The target was an HxlR-like helix-turn-helix family protein from Pseudomonadota. Its binding site was a mostly helical, leucine-rich surface, with acidic residues toward one end and a tryptophan toward the other.

Target sequence: MMVVGSLAQGPMRYNHILRAVEGISQRMLTLTLKGLEQDGLVTRTMYPTIPPRVDYELTELGRLLIVPLQSLYDWATQHRPAMLAAREAFAEKEREAASQRARFTAPK

Starting 88-residue minibinder: HMSAAAKRASIRRKARIVARVLRQLRVSLYRLPLSKKQKRSLRRLGKKIIRRAVKKVVRLFGGSEELAEELAEEEMAELDAALDAEDQ

Predicted structure:
Amino acid sequence: MMVVGSLAQGPMRYNHILRAVEGISQRMLTLTLKGLEQDGLVTRTMYPTIPPRVDYELTELGRLLIVPLQSLYDWATQHRPAMLAAREAFAEKEREAASQRARFTAPK
Amino acid sequence: HMSAAAKRASIRRKARIVARVLRQLRVSLYRLPLSKKQKRSLRRLGKKIIRRAVKKVVRLFGGSEELAEELAEEEMAELDAALDAEDQ
């Protein structure tokens, strides 16, 4: 789930983005938004309200990413079951290799 | 106000930013344990997406269709090189 995708509907505050992107940490969100701002894909606007309000919004350049990112996300979702099965098979193979290695090296 | 060369350079920089973001995501997906068929599908999709995205950037900022095709070819080749490196 991408920060860019969350901003597709319009400007958002930091905490709303944090809730919309499941599983992202505050540290990772802050770094991601900073990188997007540095690349000119997102703008950060502070309003002098009480308390201060900060909005993040896609630039024209950033909005060009919405459709292609959605296409990649759809591809990943379509192939998720096969990807999860492959990850589980790999993890099982690693566990079997580790267990077999431990038997050969353990004292009897 | 801007020279033609400066405008071209500005458009090229913007196209490379967009292409880099899309390429990095595809490299990350390519590192997953994918079948050969899935890798071909992801590569094909990735090149189509980069070509379209780069051409949209060039058009948005007033570049020629010749520049759009040139930059799209460059960025598709960069994707192929990045994915070929992951196939090691």

Binder helix 1 ran from target Asp39 across Leu61, Leu65 and Leu72, helix 2 lay against the target from Glu60 to His79, and the connecting loop reached target Met83. All structures and changes in binding were computed by a model, not measured. Each mutant carried substitutions in the binder and was compared with the current lead, initially the starting design.

## L22F

Binder Leu22, in helix 1, rested against target Leu65, Pro68 and Leu69. With phenylalanine there, predicted affinity decreased sharply. The model found no reliable binding arrangement, suggesting that the ring was too bulky for this space.

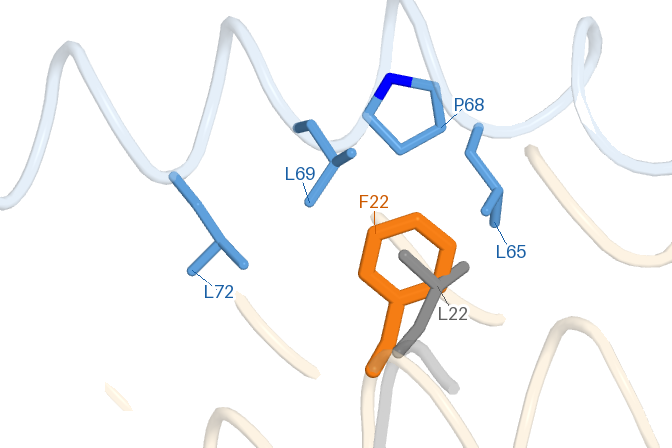
L22F beside target Leu65, Pro68, Leu69 and Leu72, with the old side chain in gray, the new one in orange and target residues in blue. These views use one predicted model apiece and draw its polar contacts as dashes; the text follows the consensus of the predictions, so the two can differ.

## I17L and L42Y

Ile17 in binder helix 1 touched target Asp39 and Leu41, while Leu42 in helix 2 touched target Trp75. The double mutant was far less likely to bind, by the model. It could not be placed with confidence, and this comparison did not separate the two substitutions.

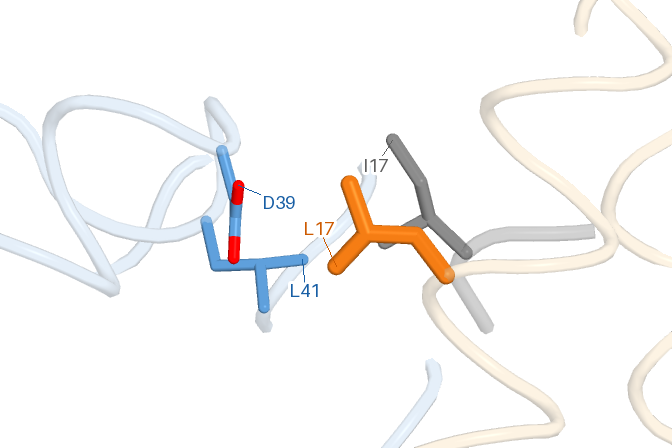
I17L with target Asp39 and Leu41.

## L25E

Glutamate replaced binder Leu25, a helix 1 residue lying against target Leu72. Predicted affinity increased, and the mutant became the current lead. Glu25 kept that contact and reached target Met1, although contacts with target His79 and Ala86 were lost elsewhere. A long polar side chain may have suited the surroundings of the target's amino terminus.

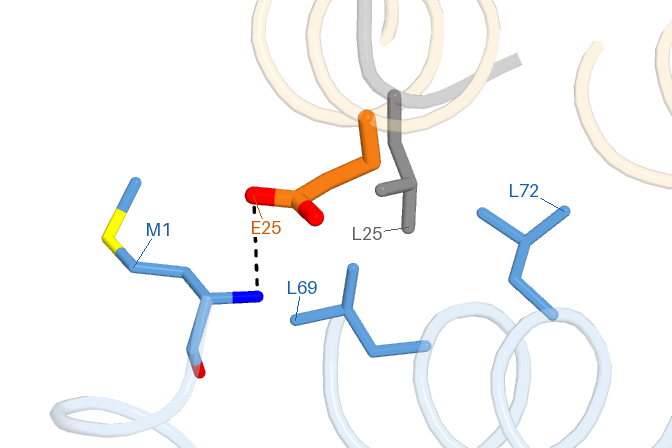
L25E near target Met1, Leu69 and Leu72.

## L42K and V57L

In binder helix 2, Leu42 contacted target Trp75, and Val57 contacted target Leu61 and Leu64. Substituting both caused a large decrease in predicted affinity. No dependable complex emerged; a partly buried lysine charge or crowding by the larger leucine could have been responsible.

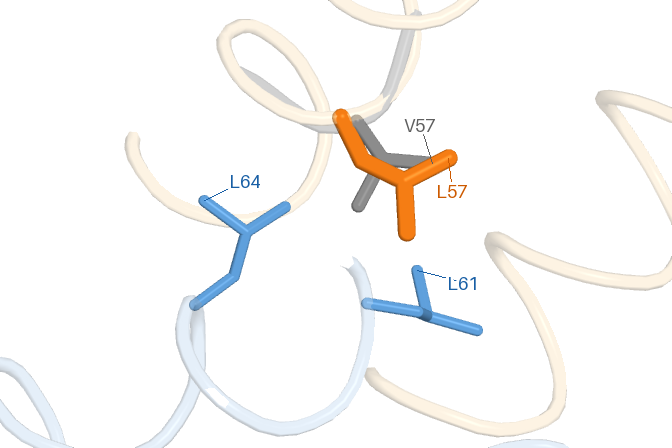
V57L laid onto the earlier design's pose, with target Leu61 and Leu64.

## L60R

Binder Leu60, in helix 2, sat against target Glu60 and Leu64. The arginine mutant was more likely to bind, by the model, and was carried forward. Arg60 retained both contacts and formed a salt bridge with target Glu60, while binder Phe61 gained contacts with target Glu60 and Leu61. Charge pairing, adjusted packing or both may have helped.

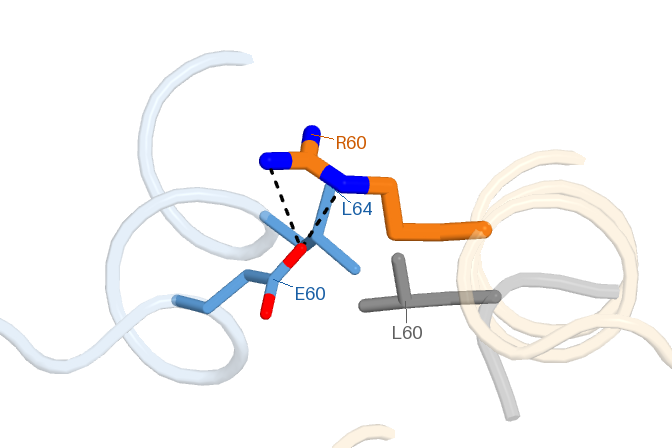
L60R alongside target Glu60 and Leu64.

## L42Y

Binder Leu42, next to target Trp75, was now changed to tyrosine alone. Predicted affinity was essentially unchanged, and leucine stayed. Tyr42 still met the tryptophan, but the hydrogen bond from binder Ser41 to it disappeared. This tolerance pointed toward I17L, or the combination, as the earlier problem, although the lead had since changed.

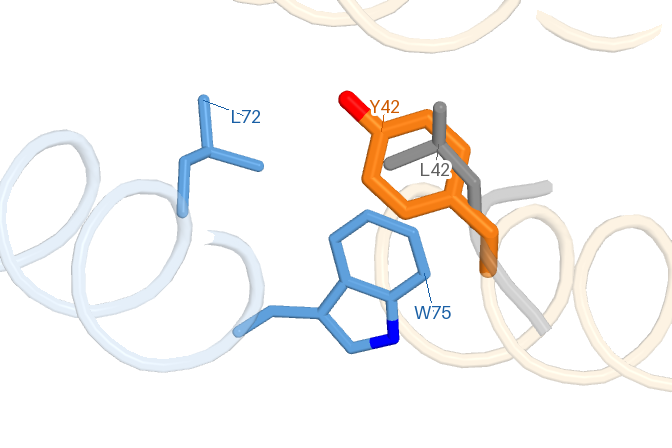
L42Y with target Leu72 and Trp75.

## I49V

Ile49 in binder helix 2 spanned target Pro68, Ser71 and Leu72. Shortening it to valine left the design about as likely to bind, by the model, and the lead stood. Val49 reached only target Pro68, so the other two contacts apparently contributed little.

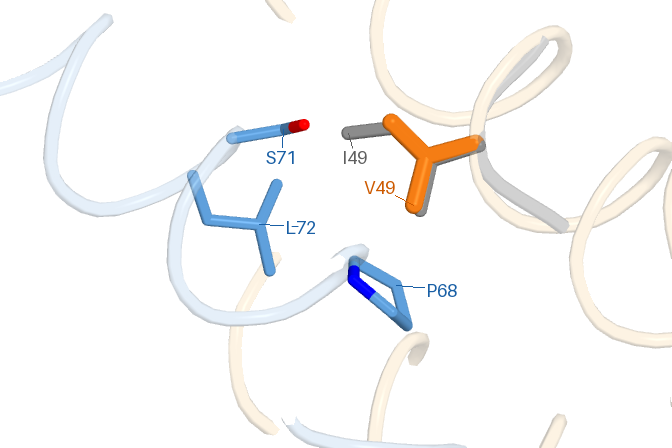
I49V beside target Pro68, Ser71 and Leu72.

## V18Y

Tyrosine replaced binder Val18, which faced target Leu61 and Leu65 from helix 1. Predicted affinity decreased steeply. The model gave no trustworthy placement, probably because a large ring with a polar hydroxyl fitted poorly against these leucines.

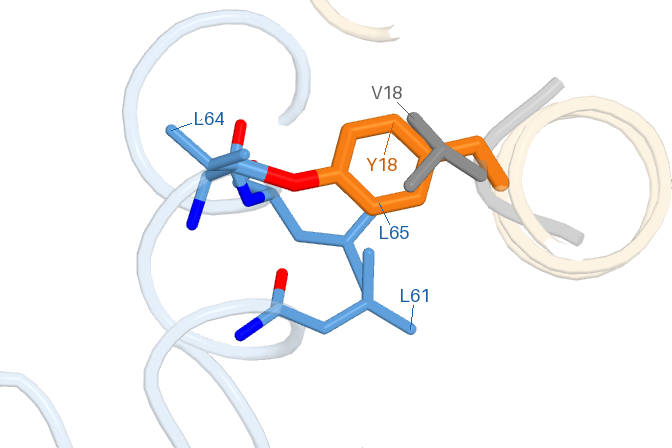
V18Y near target Leu61, Leu64 and Leu65.

## R26K and F61D

Binder Arg26 in helix 1 touched target Leu72, and binder Phe61 in helix 2 touched target Glu60 and Leu61. The substitutions had little effect on predicted affinity and were not kept. Lys26 preserved its contact, whereas Asp61 made no consistent one, suggesting that the aromatic packing was dispensable.

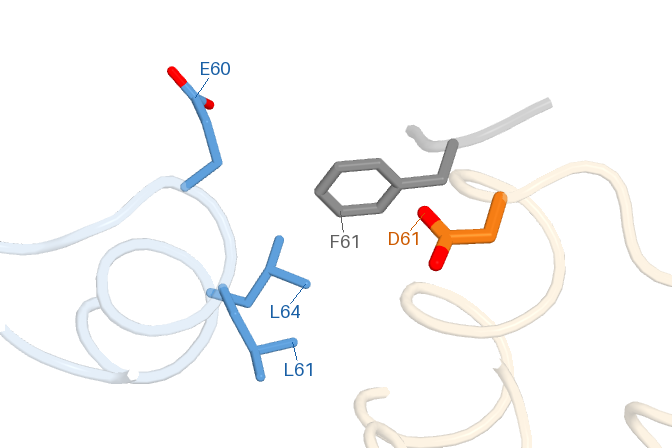
F61D with target Glu60, Leu61 and Leu64.

## L42F

Phenylalanine took the place of binder Leu42 against target Trp75. By the model, binding was about equally likely, so the lead was retained. Like tyrosine, Phe42 maintained the contact while binder Ser41 lost its hydrogen bond. An aromatic partner for the tryptophan seemed to offer no net advantage.

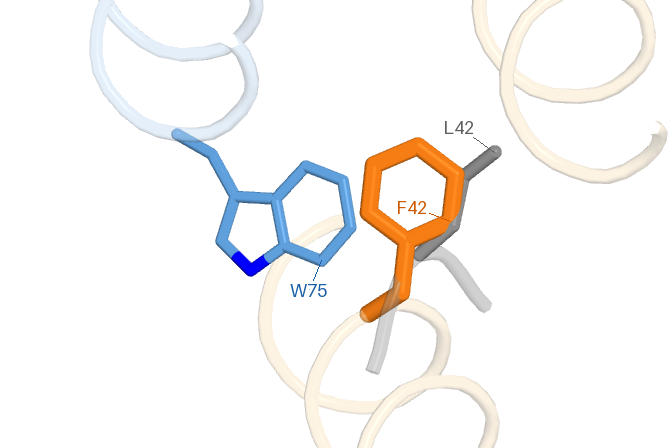
L42F next to target Trp75.

## R20N and L22M

In binder helix 1, Arg20 formed a salt bridge with target Asp39, and Leu22 contacted target Leu65, Pro68 and Leu69. This mutant was much less likely to bind, by the model. Asn20 had no stable target partner, and Met22 exchanged target Leu65 for Leu72. The lost charge pair was a plausible cause, but so was the shifted packing.

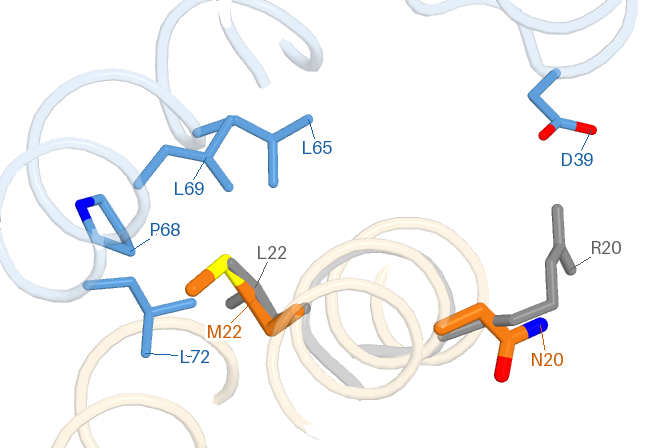
R20N and L22M with target Asp39, Leu65, Pro68, Leu69 and Leu72.

## V18I and R26V

Binder Val18 lay against target Leu61 and Leu65, and binder Arg26 against target Leu72. With both helix 1 substitutions, predicted affinity increased, making this mutant the current lead. Both positions kept their partners; binder Leu45 gained target Leu72, and binder Ile49 lost target Ser71. The branched hydrophobic side chains may have matched the leucines better, though neither was tested alone.

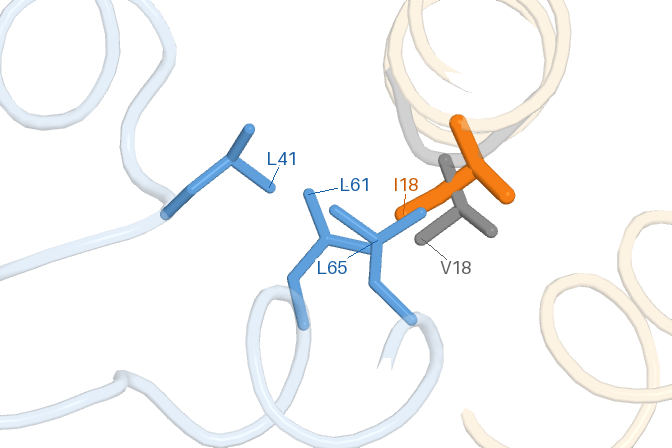
V18I beside target Leu41, Leu61 and Leu65.

## I18V and L45H

Binder Ile18, against target Leu61 and Leu65, reverted to valine, while histidine replaced helix 2 residue Leu45, against target Leu72 and Trp75. Predicted affinity held roughly steady, and the lead remained.

Val18 kept both contacts. His45 touched target Trp75 and hydrogen-bonded to the backbone and side chain of target Ser71. Elsewhere, contacts were gained at target Pro68 and Ser71 and lost at Leu72 and Trp75, so the changes may have offset one another.

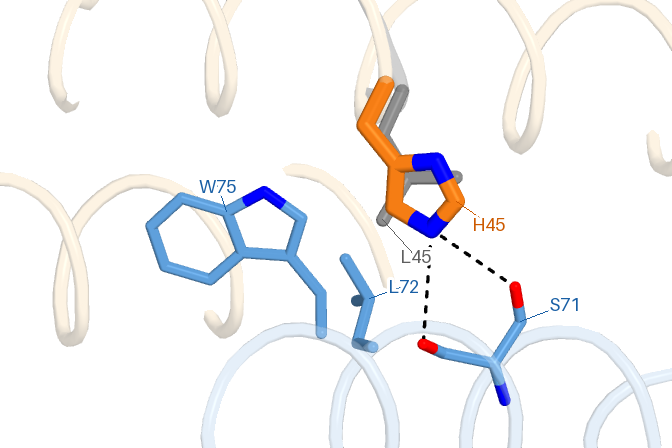
L45H near target Ser71, Leu72 and Trp75.

## L42M and K56M

Methionines replaced two residues of binder helix 2: Leu42, beside target Trp75, and Lys56, beside target Leu64. The mutant was about as likely to bind, by the model, and was set aside. Both contacts persisted, with additions elsewhere at target Ser71 and Trp75. Flexible methionine presumably supplied similar nonpolar surface.

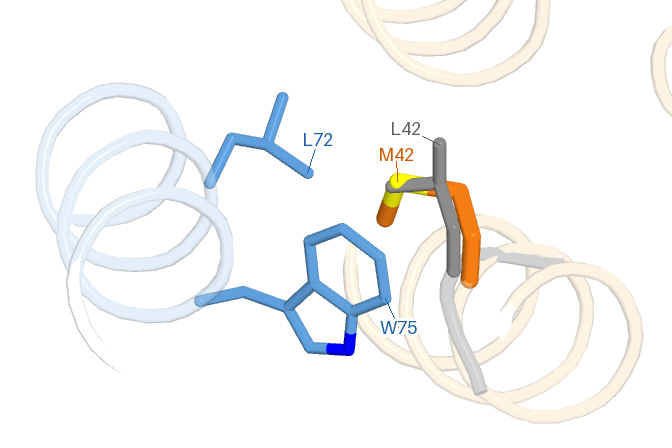
L42M with target Leu72 and Trp75.

## L22V

Binder Leu22, touching target Leu65, Pro68 and Leu69, was shortened to valine. There was no appreciable change in predicted affinity, and leucine was kept. Val22 contacted only target Pro68. Set against L22F, this suggested that the position tolerated a smaller side chain far better than a bulkier one.

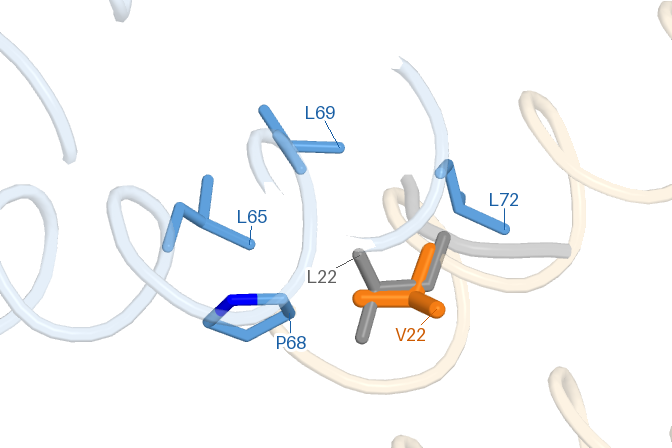
L22V alongside target Leu65, Pro68, Leu69 and Leu72.

## K14A and E25Q

In helix 1 of the current lead, Lys14 touched target Leu61, and Glu25 touched target Met1 and Leu69. Removing both charges left predicted affinity similar, and neither substitution was adopted. Ala14 and Gln25 held the same partners, although binder Phe61 lost target Leu61. The earlier benefit of L25E therefore probably did not require a negative charge.

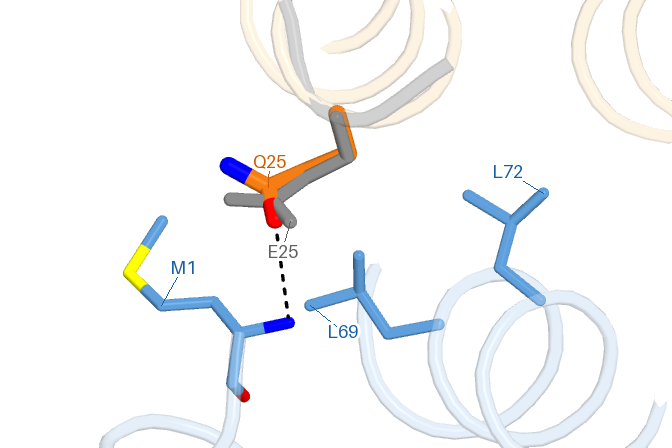
E25Q with target Met1, Leu69 and Leu72.

## L34Q and L42A

Binder Leu34 in the loop and Leu42 in helix 2 both contacted target Trp75. Their replacement made binding neither clearly more nor less likely, by the model, and the lead stood. Gln34 met target Met83 instead, Ala42 still touched the tryptophan, and binder Gln38 no longer did. Neither leucine appeared essential.

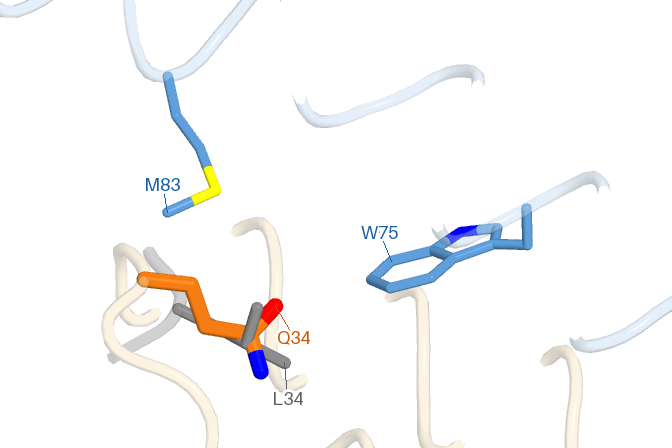
L34Q near target Trp75 and Met83.

## L32F and R60I

Binder loop residue Leu32 touched target Met83, while binder Arg60 contacted target Leu64 and formed a salt bridge with target Glu60. Predicted affinity stayed about level, and the substitutions were not retained. Phe32 additionally reached target Arg87; Ile60 kept both neighbors without the salt bridge. Either that bridge mattered little or the loop contact compensated.

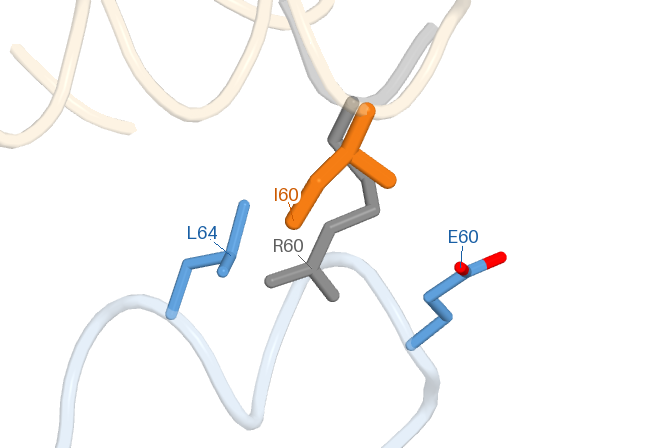
R60I beside target Glu60 and Leu64.

## Final design and interface requirements

The best design carried V18I, L25E, R26V and L60R. Its interface was confidently predicted, and it was far more likely to bind than the starting design, by the model.

Final sequence: HMSAAAKRASIRRKARIIARVLRQEVVSLYRLPLSKKQKRSLRRLGKKIIRRAVKKVVRRFGGSEELAEELAEEEMAELDAALDAEDQ

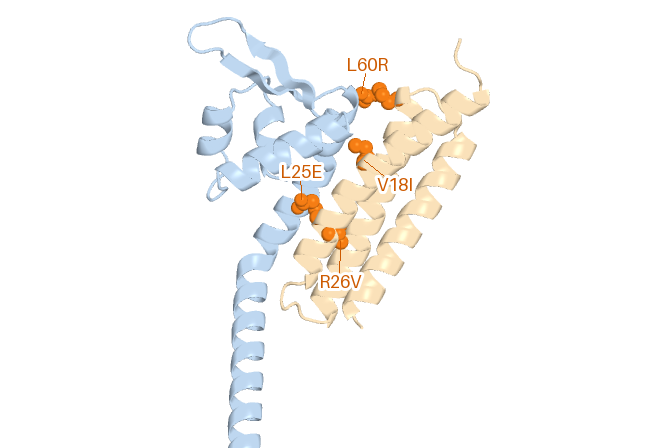
The final complex, with the target in pale blue, the binder in pale orange and side chains that differ from the start as orange spheres.

The predictions favored medium-sized aliphatic side chains along the target's leucine-rich surface: binder Ile18 against target Leu61 and Leu65, binder Leu22 (or valine) at target Pro68, and binder Val26 against target Leu72. They also favored a long polar residue at binder position 25, near target Met1, and arginine over leucine at position 60, near target Glu60, although neither charge was clearly required. Binder position 42 accepted uncharged side chains from alanine to tyrosine against target Trp75.

The clearest features to avoid were aromatic rings at binder positions 18 and 22. On the less direct evidence of double mutants, the predictions also favored retaining binder Ile17 and Val57, keeping lysine out of position 42, and preserving the salt bridge from binder Arg20 to target Asp39.